Side-chain substitutions in a minibinder against a mannose-specific EIIAB component

The surface covered by the binder was mainly a short helical stretch of the PTS system mannose-specific EIIAB component from Bacillota. It presented a phenylalanine, a methionine, a threonine and a leucine, forming a largely nonpolar patch with charged residues at its margins. The binder was a helical miniprotein of 67 residues. All structures and effects on binding were computed by a model that predicts complexes and scores their interfaces; none was measured.

Target sequence: MIKLLRVDDRLLHGQVAFAWTKNLKINLIVVANDTIAHDEFTKMTLGLAKPQGVNLTIVEVKKATEILNTEKVKKYSTLIIVNNLVDAQRIAESVEEIKSINIGGIKEREGSKRYTNAVTLTDDDIRICRELIEKNIEVEARQMPVDKKQLIKDLIK

Starting binder sequence: HPLTSGERRELAALREVAFAFIQRRYPGASEALIRRFVNRISLEVARLFVRELRAGRVPPQLDAIFQ

In the starting complex, the binder's Phe37 and Arg40, in helix 2, and Ile41, in the following loop, gathered around target Phe41, with Phe37 also reaching target Met44. From helix 3, Glu44 formed a salt bridge with target Arg10, Val45 met target Thr45, Phe49 lay against target Met44 and Leu48, and Glu52 touched that same leucine. Nearer the binder's C terminus, Pro59 and Gln61 rested on target Met44, and Ala64 and Ile65 on target Glu40. Each mutant was made from, and compared with, the best design up to that point, called the template. The starting design was the first template.

The first mutant carried glutamate in place of the binder's Leu48, in helix 3, and was predicted to bind worse. The leucine had only grazed target Leu48, which happens to share its number, and with glutamate the model gave no reliable arrangement of the two proteins. A carboxylate is costly to remove from water, so it may have been poorly suited to a position beside a hydrocarbon side chain.

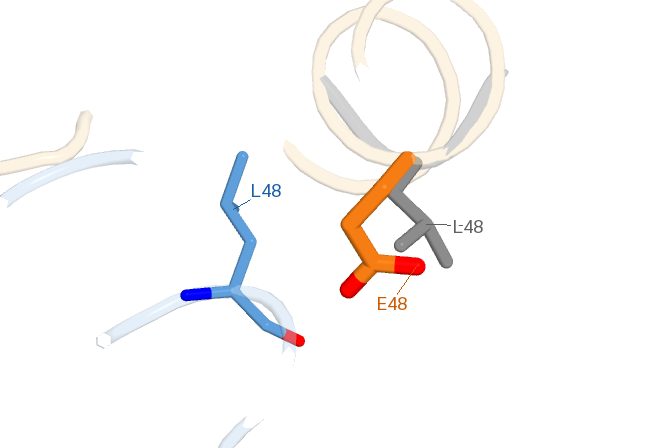
Glutamate in place of binder Leu48, overlaid on the template's pose near target Leu48, with the old side chain gray, the new one orange and the target residue blue. In every panel, a dashed line is a polar contact in that particular model; only those that persist from model to model count as bonds in the text.

With glutamate in place of Val17, in helix 1, the binder came out ahead in the prediction. Neither side chain made a steady contact with the target, but elsewhere binder Gln61 gained a contact with target Glu40. Glutamate generally suits a helix better than the beta-branched valine does, so the benefit may have come indirectly through the binder's fold. This mutant became the template, and Glu17 was carried forward.

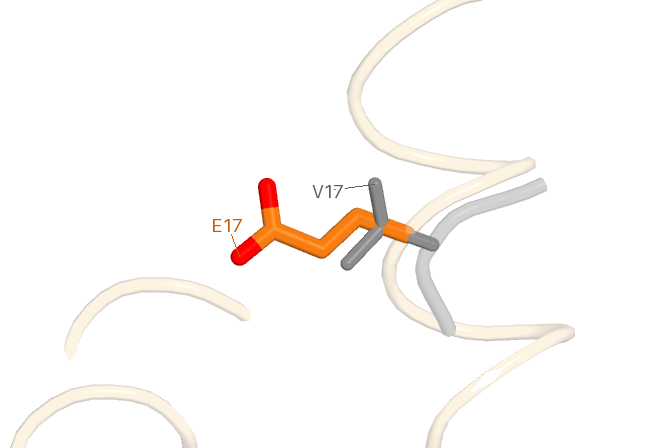
Glutamate in place of binder Val17, with no target residue close enough to be drawn.

Tyrosine in place of Ala64, in helix 4, gave a mutant that was expected to be a much weaker binder. The alanine's methyl group had rested against target Glu40, whereas the tyrosine mutant could not be placed on the target with confidence. An alanine contact implies a close approach of the backbone, which probably left too little room for an aromatic ring.

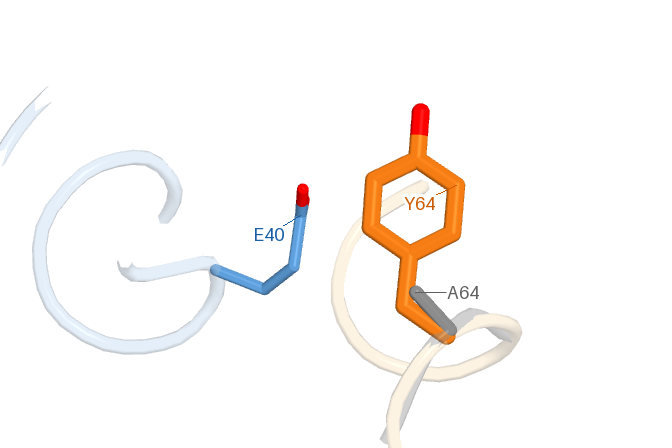
Tyrosine in place of binder Ala64, overlaid on the template's pose beside target Glu40.

Proline in place of Glu31, at the start of helix 2, was predicted to be very harmful. The glutamate had no lasting contact with the target, yet the mutant yielded no dependable complex. Proline restricts the backbone and might have altered the entry into the helix, but it is often tolerated in a first helical turn, and the contacts did not explain the loss.

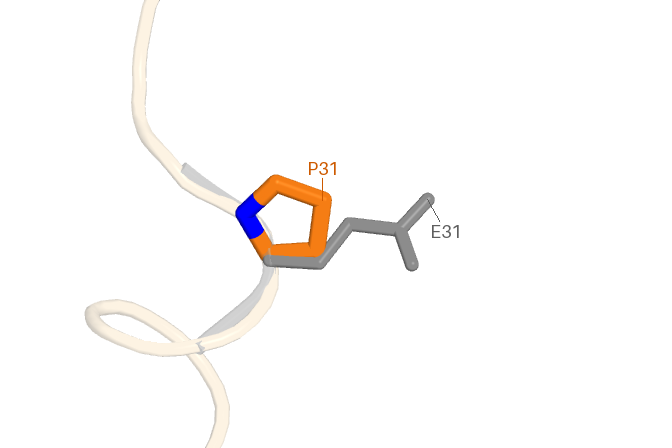
Proline in place of binder Glu31, overlaid on the template's pose, with no target residue in drawing range.

The next mutant, with tryptophan in place of Phe37 in helix 2, was far inferior by the score. The phenylalanine had touched both Phe41 and Met44 of the target, an aromatic ring and a flexible thioether that are natural partners for a phenyl group. With tryptophan, the binder's position became uncertain. Aromatic character alone was evidently insufficient, and the larger indole may not have fitted the space available.

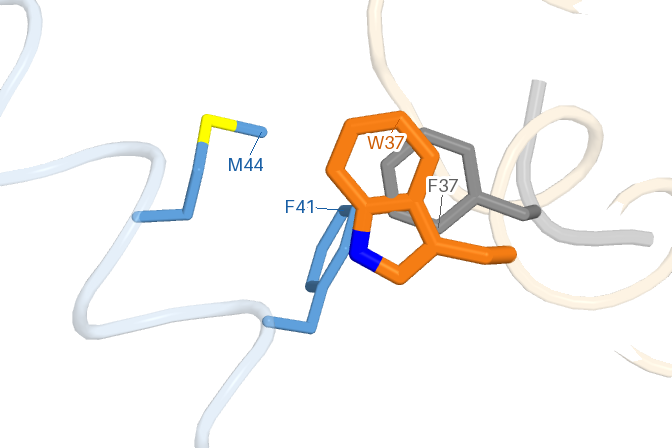
Tryptophan in place of binder Phe37, shown with target Phe41 and Met44.

When aspartate stood in place of Ser30, in the loop before helix 2, the design came out far behind in the prediction. The serine had made no consistent contact with the target, and no trustworthy complex emerged for the mutant. Both residues commonly cap the start of a helix, so neither that chemistry nor the contacts accounted for the result.

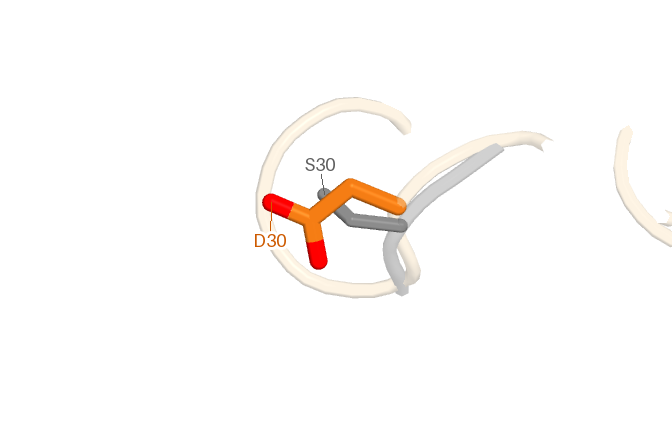
Aspartate in place of binder Ser30, overlaid on the template's pose, with no target residue near enough to show.

A mutant with tyrosine in place of Glu44, in helix 3, was predicted to bind much worse. The template's glutamate had formed a salt bridge with target Arg10, while the mutant had no well-defined position on the target. A neutral phenol cannot supply the same charge pairing. Lost charge, added bulk or both could have been responsible, since the substitution changed them together.

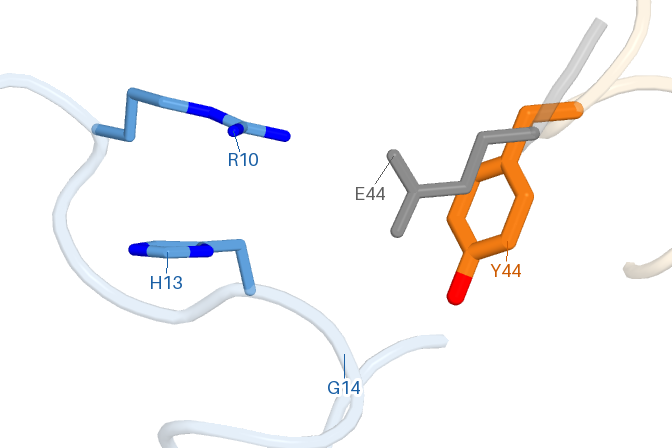
Tyrosine in place of binder Glu44, shown with target Arg10, His13 and Gly14.

Isoleucine in place of Arg40, at the end of helix 2, was predicted to be strongly harmful. The arginine had lain against target Phe41, and without it the model could not settle on a complex. Although charged, arginine has a run of methylene groups and a flat guanidinium group, either of which can lie along an aromatic ring. The short, branched isoleucine may have lacked the necessary reach or charge.

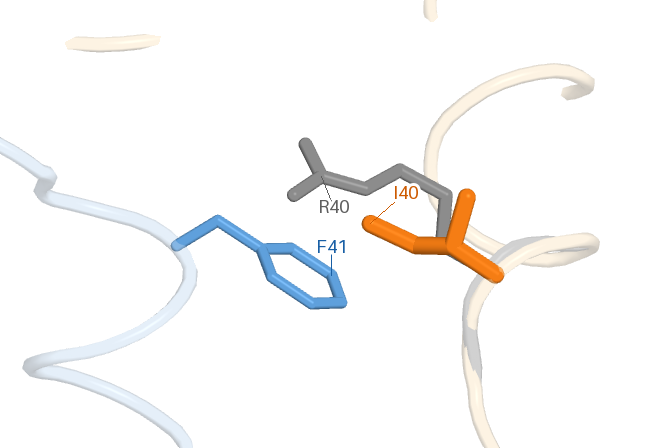
Isoleucine in place of binder Arg40, overlaid on the template's pose next to target Phe41.

Phenylalanine in place of Arg40 left the binder far inferior to the template by the score. In principle the new ring could have replaced the arginine's contact by stacking on target Phe41, but no reliable arrangement was obtained. Matching an aromatic residue on the target with another on the binder was therefore not enough here.

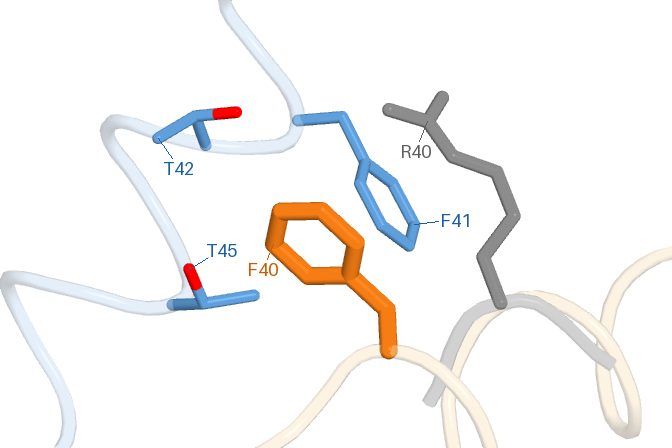
Phenylalanine in place of binder Arg40, shown with target Phe41, Thr42 and Thr45.

Arginine in place of the binder's Leu48, in helix 3, was expected to make a far weaker binder. In this template the leucine was properly seated against target Leu48, which it had only brushed in the starting design; the arginine mutant could not be docked with any certainty. Side chains of both charges had now fared poorly at this position, suggesting a need for a nonpolar partner to the target's leucine.

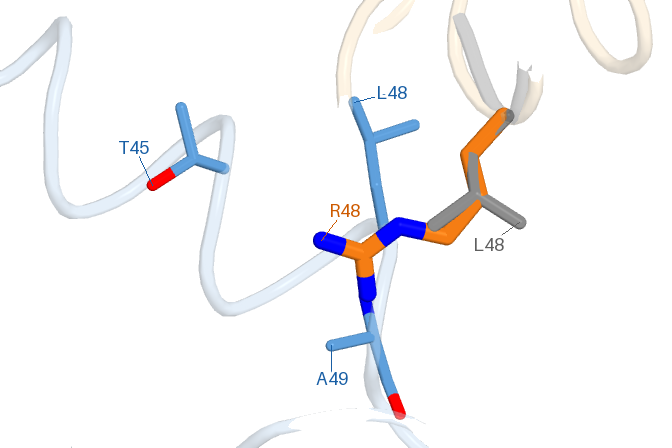
Arginine in place of binder Leu48, overlaid on the template's pose with target Thr45, Leu48 and Ala49.

The mutant with proline in place of Val45, in helix 3, fell far behind in the prediction. Valine had sat against target Thr45, a side chain of similar size and shape, and the proline mutant gave no convincing complex. Proline lacks a backbone amide hydrogen and crowds the preceding turn, so it may have distorted a helix that supplied several interface residues, besides removing the valine's own contact.

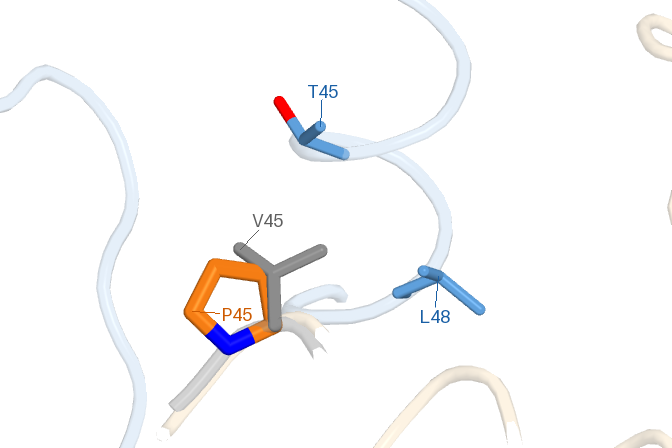
Proline in place of binder Val45, overlaid on the template's pose with target Thr45 and Leu48.

With aspartate in place of Arg40, in helix 2, the design was predicted to bind far worse. Where the arginine had leaned on target Phe41, no contact could be assigned with confidence to the aspartate. This substitution both shortened the side chain and reversed its charge, and a carboxylate would probably have been a poor partner for the electron-rich face of the ring.

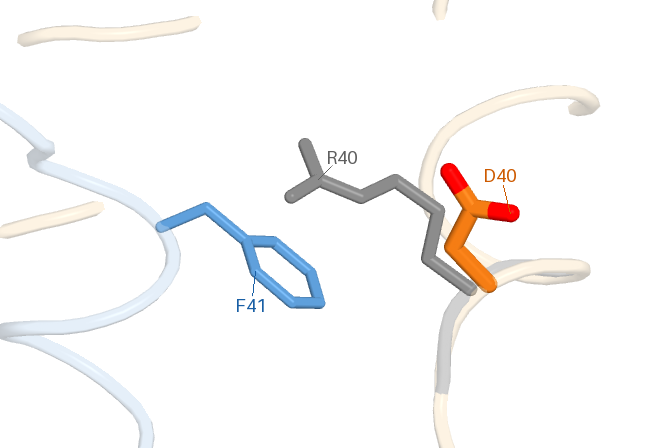
Aspartate in place of binder Arg40, overlaid on the template's pose near target Phe41.

Tyrosine in place of Arg40 produced what was expected to be a much weaker binder. The arginine's contact with target Phe41 again gave way to an unresolved complex. A polar hydroxyl thus did not rescue an aromatic ring at this position, consistent with a preference for arginine's combination of length, flexibility and positive charge.

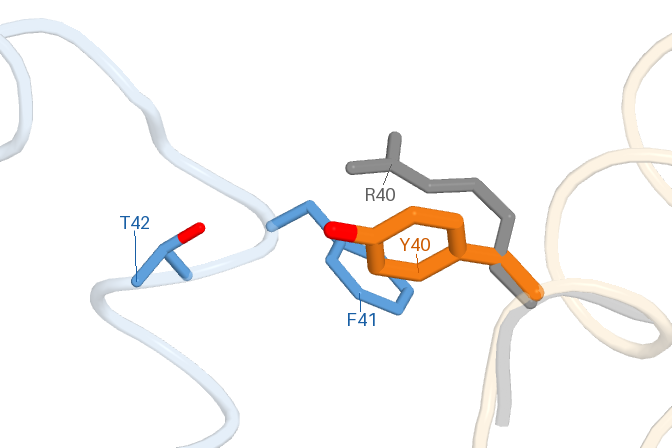
Tyrosine in place of binder Arg40, overlaid on the template's pose with target Phe41 and Thr42.

Lysine in place of Leu33, in helix 2, made the design far superior by the score. Neither residue kept a steady contact with the target, so the contacts offered no direct explanation. The position lay one helical turn from binder Phe37, and exchanging a hydrophobic side chain for a water-compatible one may have favored a suitable placement of that helix. The mutant, now carrying Glu17 and Lys33, became the template.

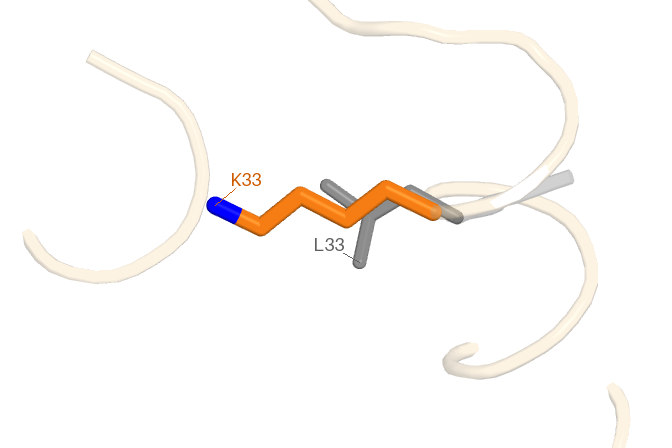
Lysine in place of binder Leu33, with no target residue close enough to appear.

Glycine in place of Ile41, in the loop between helices 2 and 3, was predicted to be highly harmful. The isoleucine had pressed against target Phe41, whereas the glycine mutant had no secure placement on the target. Removing the side chain presumably took away nonpolar cover from the ring, and glycine's flexibility may also have loosened the junction between two helices of the binding face.

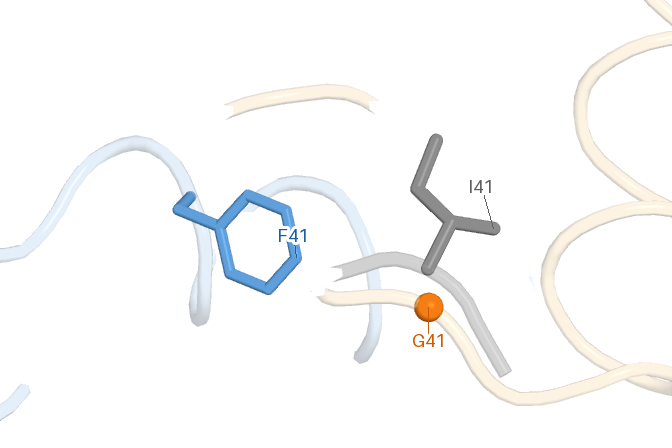
Glycine in place of binder Ile41, overlaid on the template's pose beside target Phe41.

Phenylalanine in place of Arg40 was then tried in the template containing Lys33, and it came out far behind in the prediction. As before, the arginine had contacted target Phe41 and the mutant could not be positioned reliably. The same result in two backgrounds strengthened the inference that arginine supplied something a phenyl ring could not.

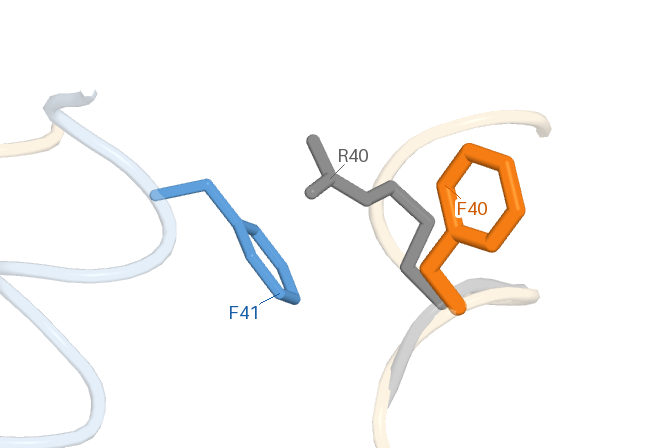
Phenylalanine in place of binder Arg40, overlaid on the template's pose with target Phe41.

A mutant with glycine in place of Ser5, early in helix 1, was about level with the template by the score. Neither residue engaged the target in a sustained way. Glycine tends to destabilize helices, but so near the end of the chain any added flexibility probably mattered little to the interface. The template kept Ser5.

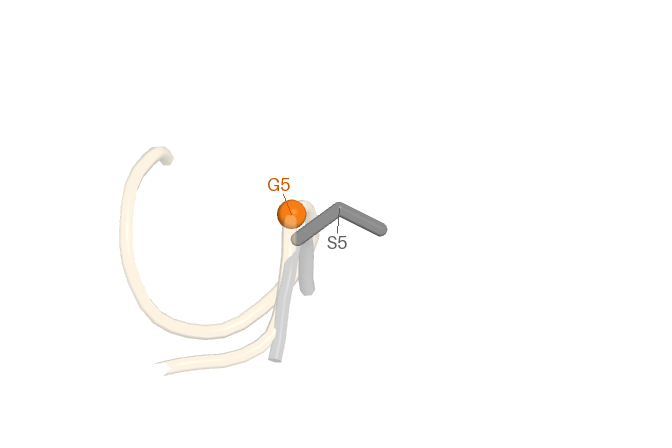
Glycine in place of binder Ser5, with no target residue within drawing distance.

Glutamate in place of Gln61, in helix 4, was predicted to be harmless, though it brought no gain. The glutamine had touched target Glu40, Lys43 and Met44, and the glutamate touched the same residues. The two side chains have nearly the same shape, which seemed to count for more than charge here; any attraction to the target's lysine may have been offset by its glutamate. The template retained Gln61.

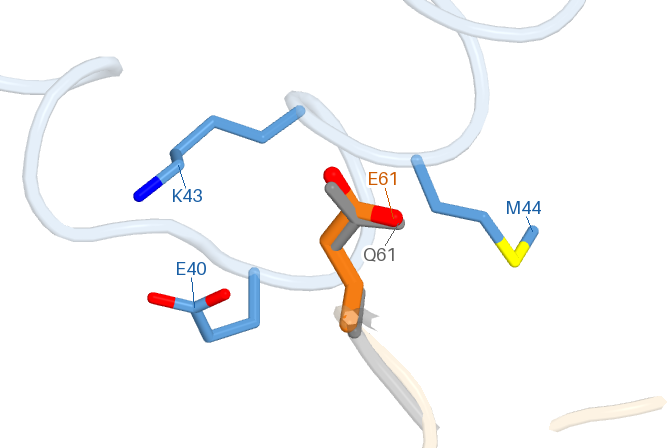
Glutamate in place of binder Gln61, shown with target Glu40, Lys43 and Met44.

With leucine in place of Ile41, in the loop after helix 2, the mutant was predicted to bind better. Both side chains lay against target Phe41. Leucine has the same nonpolar bulk as isoleucine but branches one carbon farther from the backbone, which may have improved its fit to the ring or eased the conformation of the loop. Taken with the glycine mutant, this suggested that the position needed a substantial hydrophobic side chain and was sensitive to its shape. Leu41 was kept.

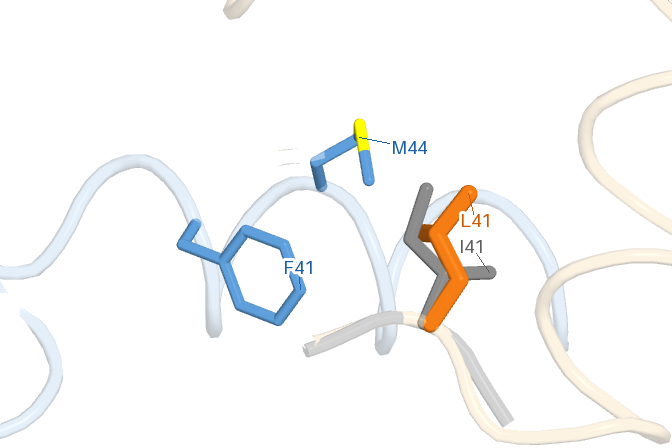
Leucine in place of binder Ile41, shown with target Phe41 and Met44.

The best design overall thus carried glutamate in place of Val17, lysine in place of Leu33 and leucine in place of Ile41. It was expected to be a much stronger binder than the starting design, and its interface was modelled with confidence. Of these substitutions, only the leucine made a steady contact with the target.

Final binder sequence: HPLTSGERRELAALREEAFAFIQRRYPGASEAKIRRFVNRLSLEVARLFVRELRAGRVPPQLDAIFQ

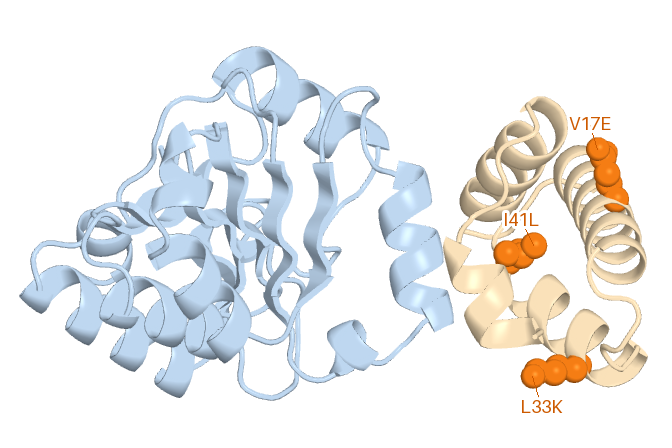
The whole final complex, with the target pale blue, the binder pale orange and the side chains that differ from the start shown as orange spheres.

The predictions favored a binder that fitted closely around the target's Phe41, Met44, Thr45 and Leu48. Target Phe41 was best served by phenylalanine at binder position 37, arginine at 40 and leucine at 41. Target Met44 was covered by the binder's Phe37, Phe49, Pro59 and Gln61, target Thr45 by Val45, and target Leu48 by the binder's Leu48, Phe49 and Glu52. At the charged margin, the small Ala64 joined Ile65 and Gln61 against target Glu40, and position 61 accepted glutamine or glutamate. Binder positions 49, 52, 59 and 65 were never varied, so their preferences remained unknown. Glutamate was much preferred to tyrosine at binder position 44, although its salt bridge to target Arg10 was not among the final contacts.

Away from the interface, the predictions favored the charged Glu17 and Lys33 over the hydrophobic residues they replaced, and disfavored aspartate at binder position 30 and proline at 31. Within it, they argued against larger rings at 37 and 64, a charge of either sign at 48, proline at 45, glycine at 41 and every replacement tried for Arg40. What the modelled target rewarded was nonpolar packing of closely matched size, with an arginine kept beside its phenylalanine ring.